How can a binder cover a surface where charged side chains lie right beside nonpolar ones? Each buried charge needs a partner to replace the water it loses, while nonpolar patches need a close fit. This site, formed mainly by helix and strand residues of a GYD domain-containing protein from Streptomyces, poses both problems.

Target sequence: MGKWIVVAQYGKGETYFTEVLRRLTGTRDEALEALRAATLTYGAPMREKWREVYRFPGGDSYLVIVKGAVSLTEYRIGIAEKVWDSNDPAVAKAVDASEGTYQDTPPAG

The binder is a nanobody, with the starting sequence: EVQLVESGGGLVQPGGSLRLSCAASGFTFRYYHMYWVRQAPGKGLEWVSEIFTSGKTKKYADSVEGRFTISRDNAKNTLYLQMNSLRPEDTAVYYCAKFEFGKTLEEIVLHSRGQGTLVTVSS

This is the structural model for those sequences.
């Protein structure tokens, strides 16, 4: 069990965006299921012509290319696990109990 | 146009059971995570349960876990909520909702255009 985000990264005009699409508590497999669903529906324009979805090696990140009537947008969508939260020490404690690498002295308040 | 039509509510005694249904149209149902939410009289919306696209991953609020079972039939575009061991605090209007990025539960329920289905648990 872990805390996960599904996150999209993309450019639009001269601006680069990173957007957290969802937050969930669950297994990596559950987070991957949420990721796959996001690749099918996220970023849909009003008149979507087609969509291509490519999975990167490792399986935790995708390239999604969406063609609208007059647009072509490329999204990188992936999952990430929360390993530290200064407002919730149980996050680092849970990760450290399973992996032994992320428990540190919390930052000074 | 997205349409979600809830049914199956009614009056039931504590400890009883009901099964809610939600008929979906206007979108590709099998692509979307679905929710049940409820609103008790005079209260805000409360998330009850969520089911992922395949129907295998299911999540529940602590208050209903062990008593309620969410399910879906992607061939029939229908979402279900089996409610067992009902309690007076389960009394509410129940709504189904389609997951939407960047929307609050309130916004999602308003987009559904359904009236909900009333569940009353009373002796």
């Amino acid at each position: 069990m872990g805390k996960w985000i599904v996150v999209a990264q993309y450019g639009k005009g001269e601006t680069y965006f990173t957007e957290v699409l969802r937050r969930l508590t669950g297994t990596r497999d559950e987070a991957l299921e949420a990721l796959r669903a996001a690749t099918l529906t996220y970023g849909a324009p009003m008149r979507e012509k087609w969509r291509e979805v490519y999975r990167f090696p490792g399986g935790d990140s995708y390239l999604v290319i969406v063609k609208g009537a007059v647009s072509l947008t490329e999204y990188r969508i992936g999952i990430a696990e929360k390993v530290w939260d200064s407002n919730d020490p149980a996050v680092a404690k849970a990760v450290d109990a399973s992996e032994g690498t992320y428990q540190d002295t919390p930052p000074a308040g | 146009e997205v349409q979600l039509v809830e049914s199956g509510g009614g009056l039931v005694q504590p400890g009883g059971s009901l099964r809610l249904s939600c008929a979906a149209s206007g979108f590709t149902f099998r692509y979307y995570h679905m929710y049940w939410v409820r609103q008790a009289p005079g209260k805000g919306l409360e998330w009850v349960s969520e089911i992922f696209t395949s129907g295998k991953t299911k999540k529940y609020a602590d208050s209903v876990e062990g008593r309620f079972t969410i399910s879906r039939d992607n061939a029939k575009n229908t979402l279900y909520l089996q409610m067992n061991s009902l309690r007076p605090e389960d009394t509410a209007v129940y709504y189904c909702a389609k997951f939407e990025f960047g929307k609050t539960l309130e916004e999602i329920v308003l987009h559904s255009r359904g009236q909900g289905t009333l569940v009353t648990v009373s002796s």

Numbering is sequential along each chain and follows no antibody scheme. All structures and binding effects described here are computed predictions, and none has been measured. Each candidate makes substitutions in the best design so far and is compared with it.

What happens when the binder's CDR2 receives Glu50→Asp?

Result: The substitution is predicted to be very harmful, and the starting design stays. Glu50 forms a salt bridge with Arg22 on a target strand, whereas the Asp50 candidate cannot be placed reliably on the target. Aspartate keeps the charge but is one methylene shorter, so reach probably matters.

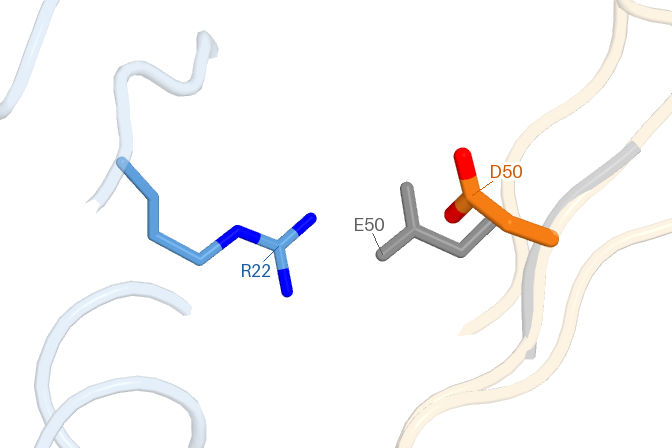
Glu50→Asp is laid onto the earlier design's pose near target Arg22, with the old side chain gray, the new one orange and the target blue. Dashes in these pictures mark polar contacts in a single prediction; a bond that most other predictions lack is treated as absent in the text.

How does the binder fare with Tyr32→Asp + Phe52→Tyr?

Result: This candidate is a far poorer predicted binder and is set aside. Tyr32 in CDR1 rests against target Thr41, and Phe52 in CDR2 against target Glu33 and Ala34. After the change, no dependable binding arrangement emerges. Both substitutions add polarity where rings meet the target helix, and either could be responsible.

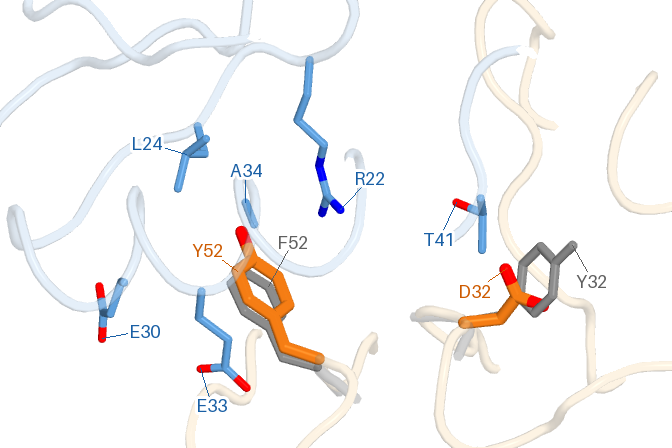
Tyr32→Asp + Phe52→Tyr is shown with target residues including Glu33, Ala34 and Thr41.

What does His33→Glu do in CDR1?

Result: It is predicted to be helpful and is carried forward. The binder's His33 hydrogen-bonds to target Arg22 and lies against target Ala34 and Ala37. Glutamate gives up the alanine contacts but forms a salt bridge with Arg22. Here, pairing opposite charges appears to outweigh the lost packing.

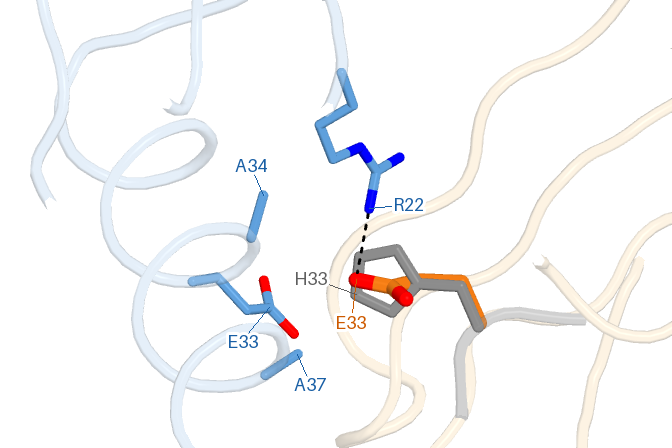
His33→Glu appears beside target Arg22, Glu33, Ala34 and Ala37.

What follows from Tyr32→Ser + Phe101→Tyr?

Result: The pair gives a poorer predicted binder and is not kept. Ser32 makes no lasting contact where Tyr32 meets target Thr41. In CDR3, Phe101 sits among target Leu21, Ala38, Thr41 and Tyr42. Tyr101 adds a hydrogen bond to the Ala38 backbone and retains the packing, except against Thr41. Both positions thus let go of Thr41, which may explain the decline, although their effects cannot be separated.

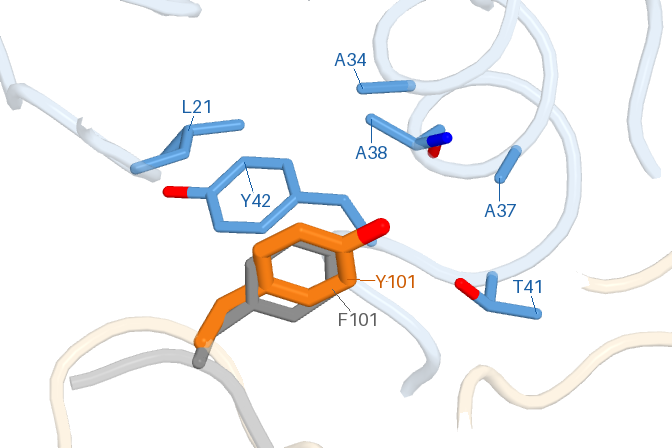
Phe101→Tyr is shown among target residues including Leu21, Ala38, Thr41 and Tyr42.

What is the effect of adding a hydroxyl in CDR3 through Phe99→Tyr?

Result: A far poorer predicted binder results, so Phe99 stays. Its ring lies against target Arg22, while Tyr99 only grazes Arg22 and Leu21. The binder's Phe101 also loses contact with target Thr41. In this design, the hydroxyl may disturb how the loop sits.

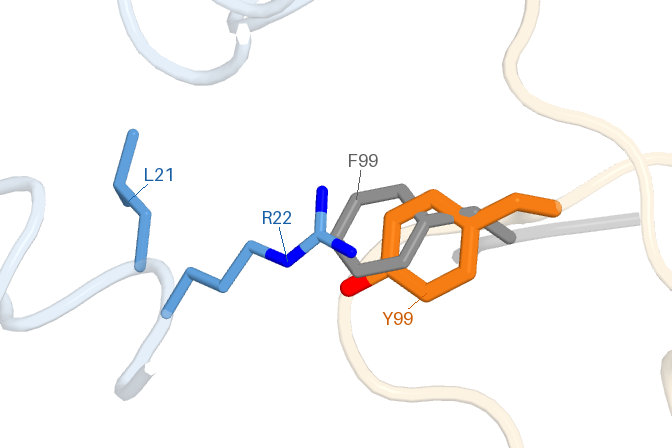
Phe99→Tyr is drawn with target Leu21 and Arg22.

How does Tyr31→Glu + Phe99→Gly compare?

Result: The combination is predicted to be very harmful and is dropped. Tyr31 in CDR1 covers target Leu40 and Thr41, and Phe99 leans on target Arg22. The candidate has no trustworthy placement from which to read new contacts. Removing aromatic surface from both loops is a plausible cause, and glycine may also loosen CDR3.

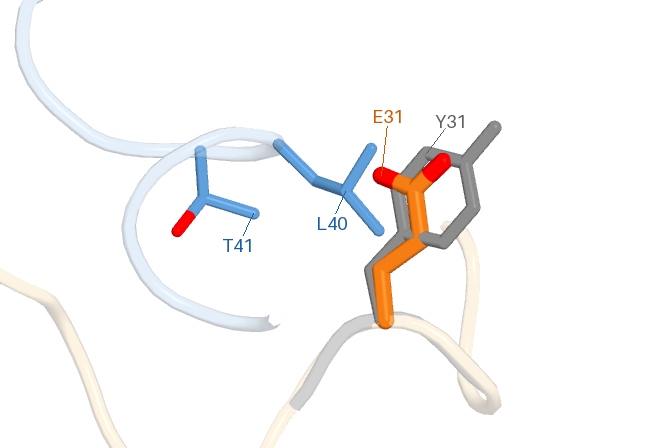
Tyr31→Glu is overlaid on the earlier design's pose beside target Leu40 and Thr41.

What comes of Ser54→Thr + Gly102→Arg?

Result: This is a better predicted binder, and it becomes the best design so far. In CDR2, Ser54 hydrogen-bonds to target Glu33, which Thr54 only brushes. In CDR3, Gly102 hardly meets target Leu21, but Arg102 lies along target Glu19 and Leu21, forms a salt bridge with Glu19 and hydrogen-bonds to the Val20 backbone. These strand contacts suggest that arginine supplies the gain, though neither substitution is tested alone.

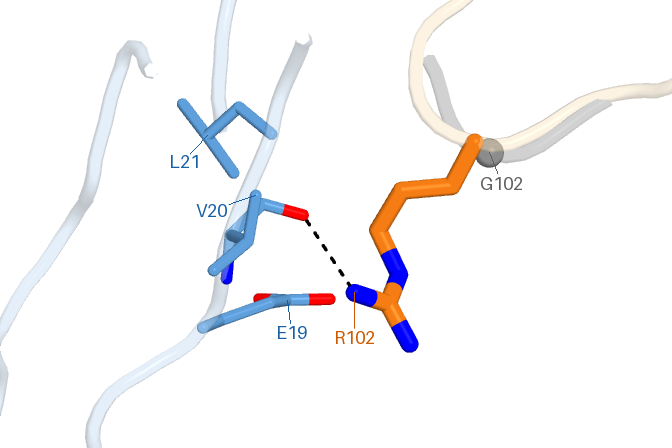
Gly102→Arg is shown with target Glu19, Val20 and Leu21.

How does the interface respond to Phe52→Ala?

Result: The substitution is predicted to be strongly harmful, and Phe52 is retained. Alanine still touches target Glu33, as the ring does, but the binder shifts on the target. Glu50 loses its salt bridge to target Arg22, and Arg102 its packing against target Leu21. The ring seems to act as a spacer that keeps other contacts aligned.

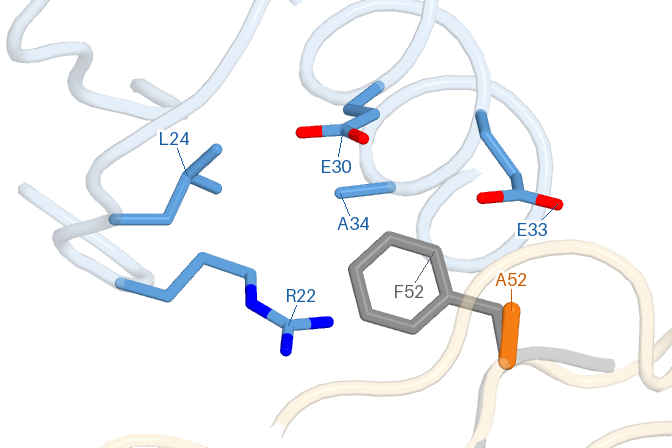
Phe52→Ala appears with target Arg22, Leu24, Glu30, Glu33 and Ala34.

What if the binder takes Glu33→Asp + Thr57→Ser?

Result: The candidate is a poorer predicted binder and is left behind. The binder's Asp33 keeps the salt bridge with target Arg22. Ser57 in CDR2, like Thr57, contacts target Glu30 and hydrogen-bonds to target Glu33. Both side chains become smaller, but the unchanged contacts do not explain the decline.

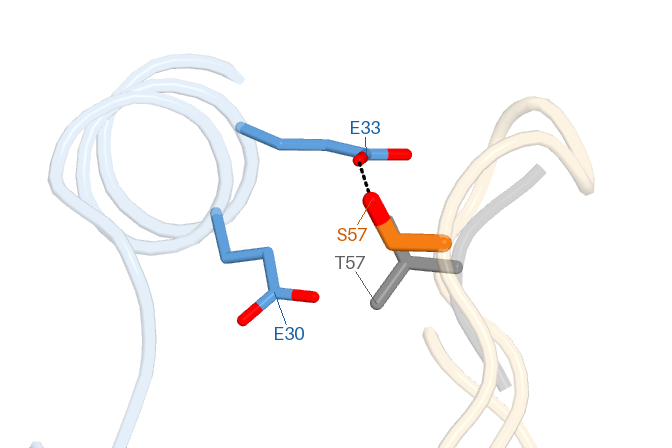
Thr57→Ser is drawn beside target Glu30 and Glu33.

What does Glu33→Phe + Arg102→Gly do to the binder?

Result: Together they are predicted to be helpful, and both are carried forward. Phe33 exchanges the salt bridge with target Arg22 for packing against target Ala34 and Ala37, whose small nonpolar side chains leave room for a ring. Gly102 gives up the arginine's contacts, including the salt bridge to target Glu19, and forms a backbone-to-backbone hydrogen bond with target Leu21.

The binder's Phe101 also changes partners, gaining target Arg22, Ala34 and Ala37 while leaving Thr41 and Tyr42, and binder Tyr31 loses its packing against Thr41. Gathering rings over the alanines may be what pays, but the gain belongs to the pair of substitutions.

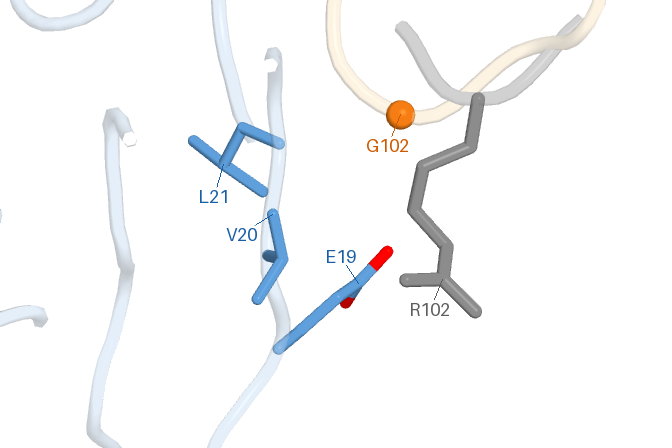
Arg102→Gly is shown next to target Glu19, Val20 and Leu21.

How does Phe99→Tyr fare in the current design?

Result: It is predicted to be harmless, but brings no clear gain and is not adopted. Once again, firm contact with target Arg22 becomes a light touch on Arg22 and Leu21. The earlier penalty came with binder Phe101 losing target Thr41, a contact this design already lacks. That may be why the same substitution now costs so little.

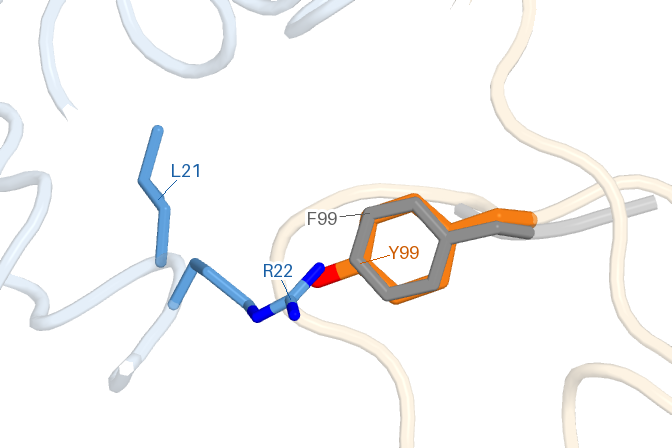
Phe99→Tyr appears alongside target Leu21 and Arg22.

What is the outcome of Glu50→Gln?

Result: The candidate is a far poorer predicted binder, so Glu50 remains. Glutamine has about the same length but lacks the charge for a salt bridge with target Arg22, and no reliable complex is predicted. Taken with the aspartate candidate, this suggests that the position needs both charge and reach.

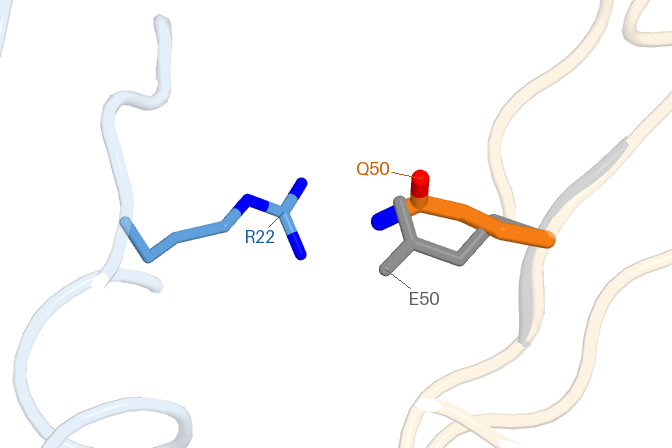
Glu50→Gln is superimposed on the earlier design's pose near target Arg22.

What does Gly102→Trp bring to CDR3?

Result: This substitution is predicted to be very harmful and is discarded. Tryptophan presses against target Leu21 and Tyr42, but glycine's backbone hydrogen bond with Leu21 disappears. The bulky ring may keep the loop from lying close along the strand.

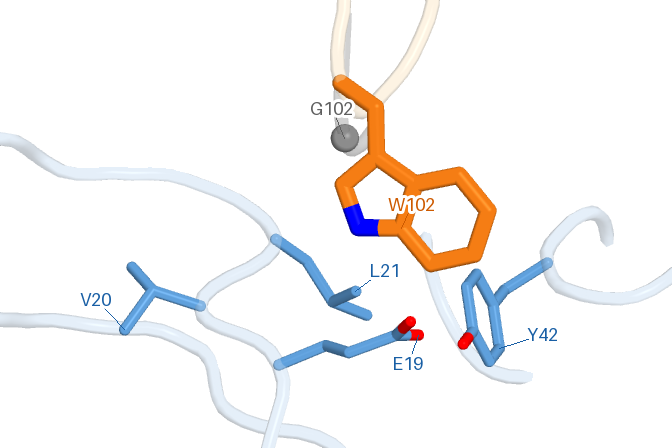
Gly102→Trp is drawn with target Glu19, Val20, Leu21 and Tyr42.

How does CDR2 respond to Phe52→Lys + Lys59→Ser?

Result: The pair makes a much poorer predicted binder and is not kept. Phe52 lies against target Glu30 and Glu33, while Lys59 forms a salt bridge with Glu30 and hydrogen-bonds to the backbone of target Thr25. The candidate cannot be positioned with confidence. Although lysine at position 52 might seem suited to the nearby acids, it apparently cannot make up for removing both the ring and Lys59.

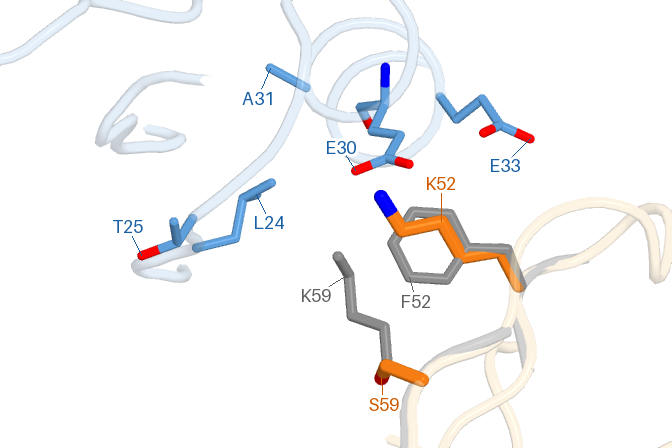
Phe52→Lys + Lys59→Ser is laid onto the earlier design's pose near target Thr25, Glu30 and Glu33.

What happens with Thr57→Arg?

Result: It is predicted to be strongly harmful, and Thr57 stays. Threonine touches target Glu30 and hydrogen-bonds to target Glu33. Arginine lies against target Asp29 and Glu30 and forms a salt bridge with Glu33. In addition, binder Phe33 gains packing against target Arg22 and Glu33, and the backbone of binder Thr53 hydrogen-bonds to that glutamate. These contacts do not explain the loss, and show that a longer list of interactions need not mean a better design.

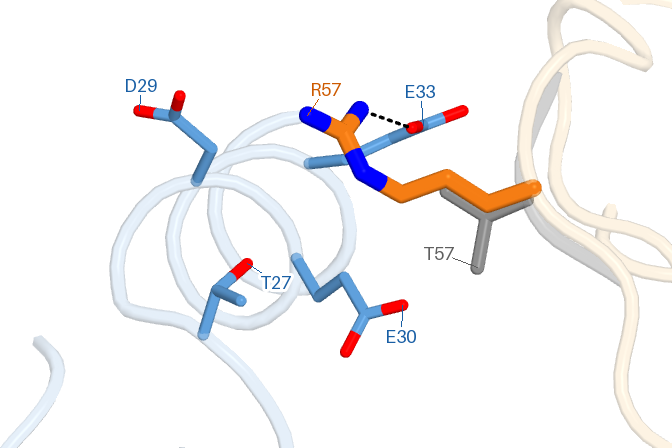
Thr57→Arg is shown among target Thr27, Asp29, Glu30 and Glu33.

What is the effect of Thr53→Lys in CDR2?

Result: The candidate is a far poorer predicted binder and is set aside. Thr53 only skims target Ala37, yet with lysine no convincing binding arrangement appears. So slight a contact does not account for the outcome. Perhaps the long, charged side chain crowds the helix or alters the loop.

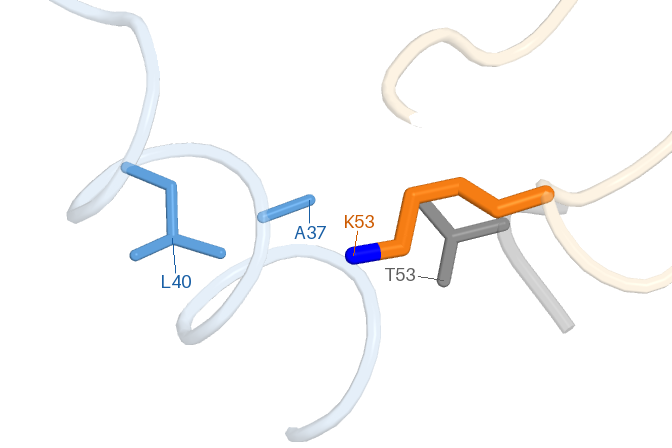
Thr53→Lys appears near target Ala37 and Leu40.

How does Gly102→Phe compare with the best design so far?

Result: Phenylalanine is predicted to be very harmful here, so glycine is retained. The ring contacts target Glu19, Leu21 and Tyr42, but the backbone hydrogen bond to Leu21 is lost. Neighboring binder Phe101 returns to target Tyr42 and leaves Arg22, Ala34 and Ala37. Since arginine at position 102 is part of an earlier improvement, the trouble may be rigid aromatic bulk more than size alone.

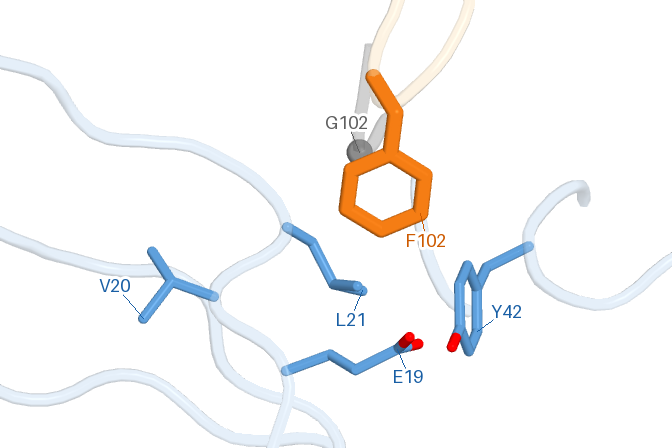
Gly102→Phe is drawn beside target Glu19, Val20, Leu21 and Tyr42.

What follows from Tyr31→Asn + Thr54→Ser?

Result: The pair is predicted to be harmless, leaving binding about the same, and is not adopted. Asn31, like Tyr31 in this design, only brushes target Ala37, Leu40 and Thr41. Where Thr54 scarcely reaches target Glu33, Ser54 hydrogen-bonds to it through both backbone and side chain. Binder Thr53 does likewise, and binder Phe33 gains packing against it. However, Thr57 loses its hydrogen bond to that glutamate, and Lys59 its salt bridge with target Glu30. The gains and losses may roughly cancel.

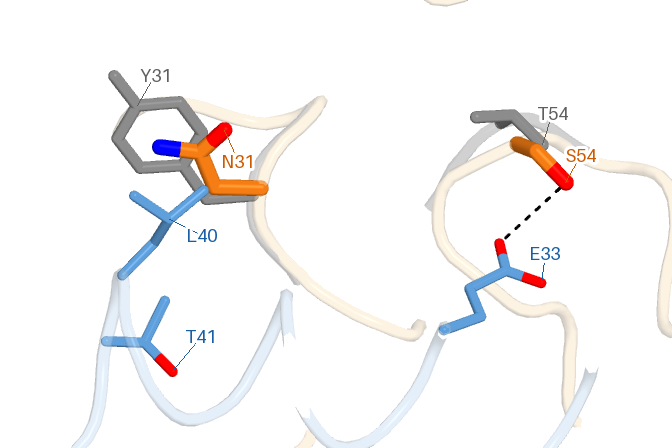
Tyr31→Asn + Thr54→Ser is shown with target Glu33, Leu40 and Thr41.

The best design overall is the one produced by Glu33→Phe + Arg102→Gly, which differs from the start by His33→Phe + Ser54→Thr. It is a far better predicted binder than the starting design, and its interface is modelled with confidence.

Final sequence: EVQLVESGGGLVQPGGSLRLSCAASGFTFRYYFMYWVRQAPGKGLEWVSEIFTTGKTKKYADSVEGRFTISRDNAKNTLYLQMNSLRPEDTAVYYCAKFEFGKTLEEIVLHSRGQGTLVTVSS

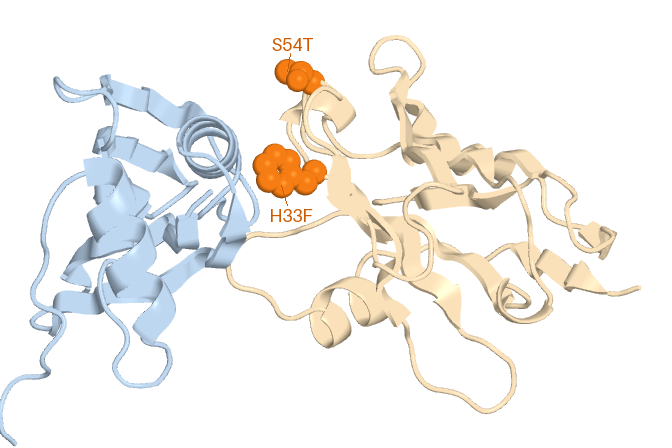
The whole final complex is shown with the target pale blue, the binder pale orange and the side chains that differ from the start as orange spheres.

What, then, does this target want from a binder? Along its strand, the predictions favor a full-length acid, binder Glu50, paired with target Arg22, and the ring of Phe99 against the same arginine. Binder Gly102 allows a backbone hydrogen bond to target Leu21, although arginine is also accommodated there in an earlier design.

Along the helix, they favor aromatic side chains: binder Phe33 and Phe101 over the target's alanines, Phe52 against target Glu30 and Glu33, and Tyr32 on target Thr41. Binder Thr57 and Lys59 supply polar partners for those glutamates. Support for positions 32, 59 and 101, and for phenylalanine at 33, comes from contacts and paired substitutions, so it is less direct. Binder positions 31 and 54 appear more tolerant.

The predictions argue against shortening or neutralizing Glu50, removing the ring at 52, putting lysine at 53 or arginine at 57, and placing an aromatic side chain at 102. Tyrosine at 99 is at best neutral and, depending on the rest of the binder, can be predicted to be very harmful.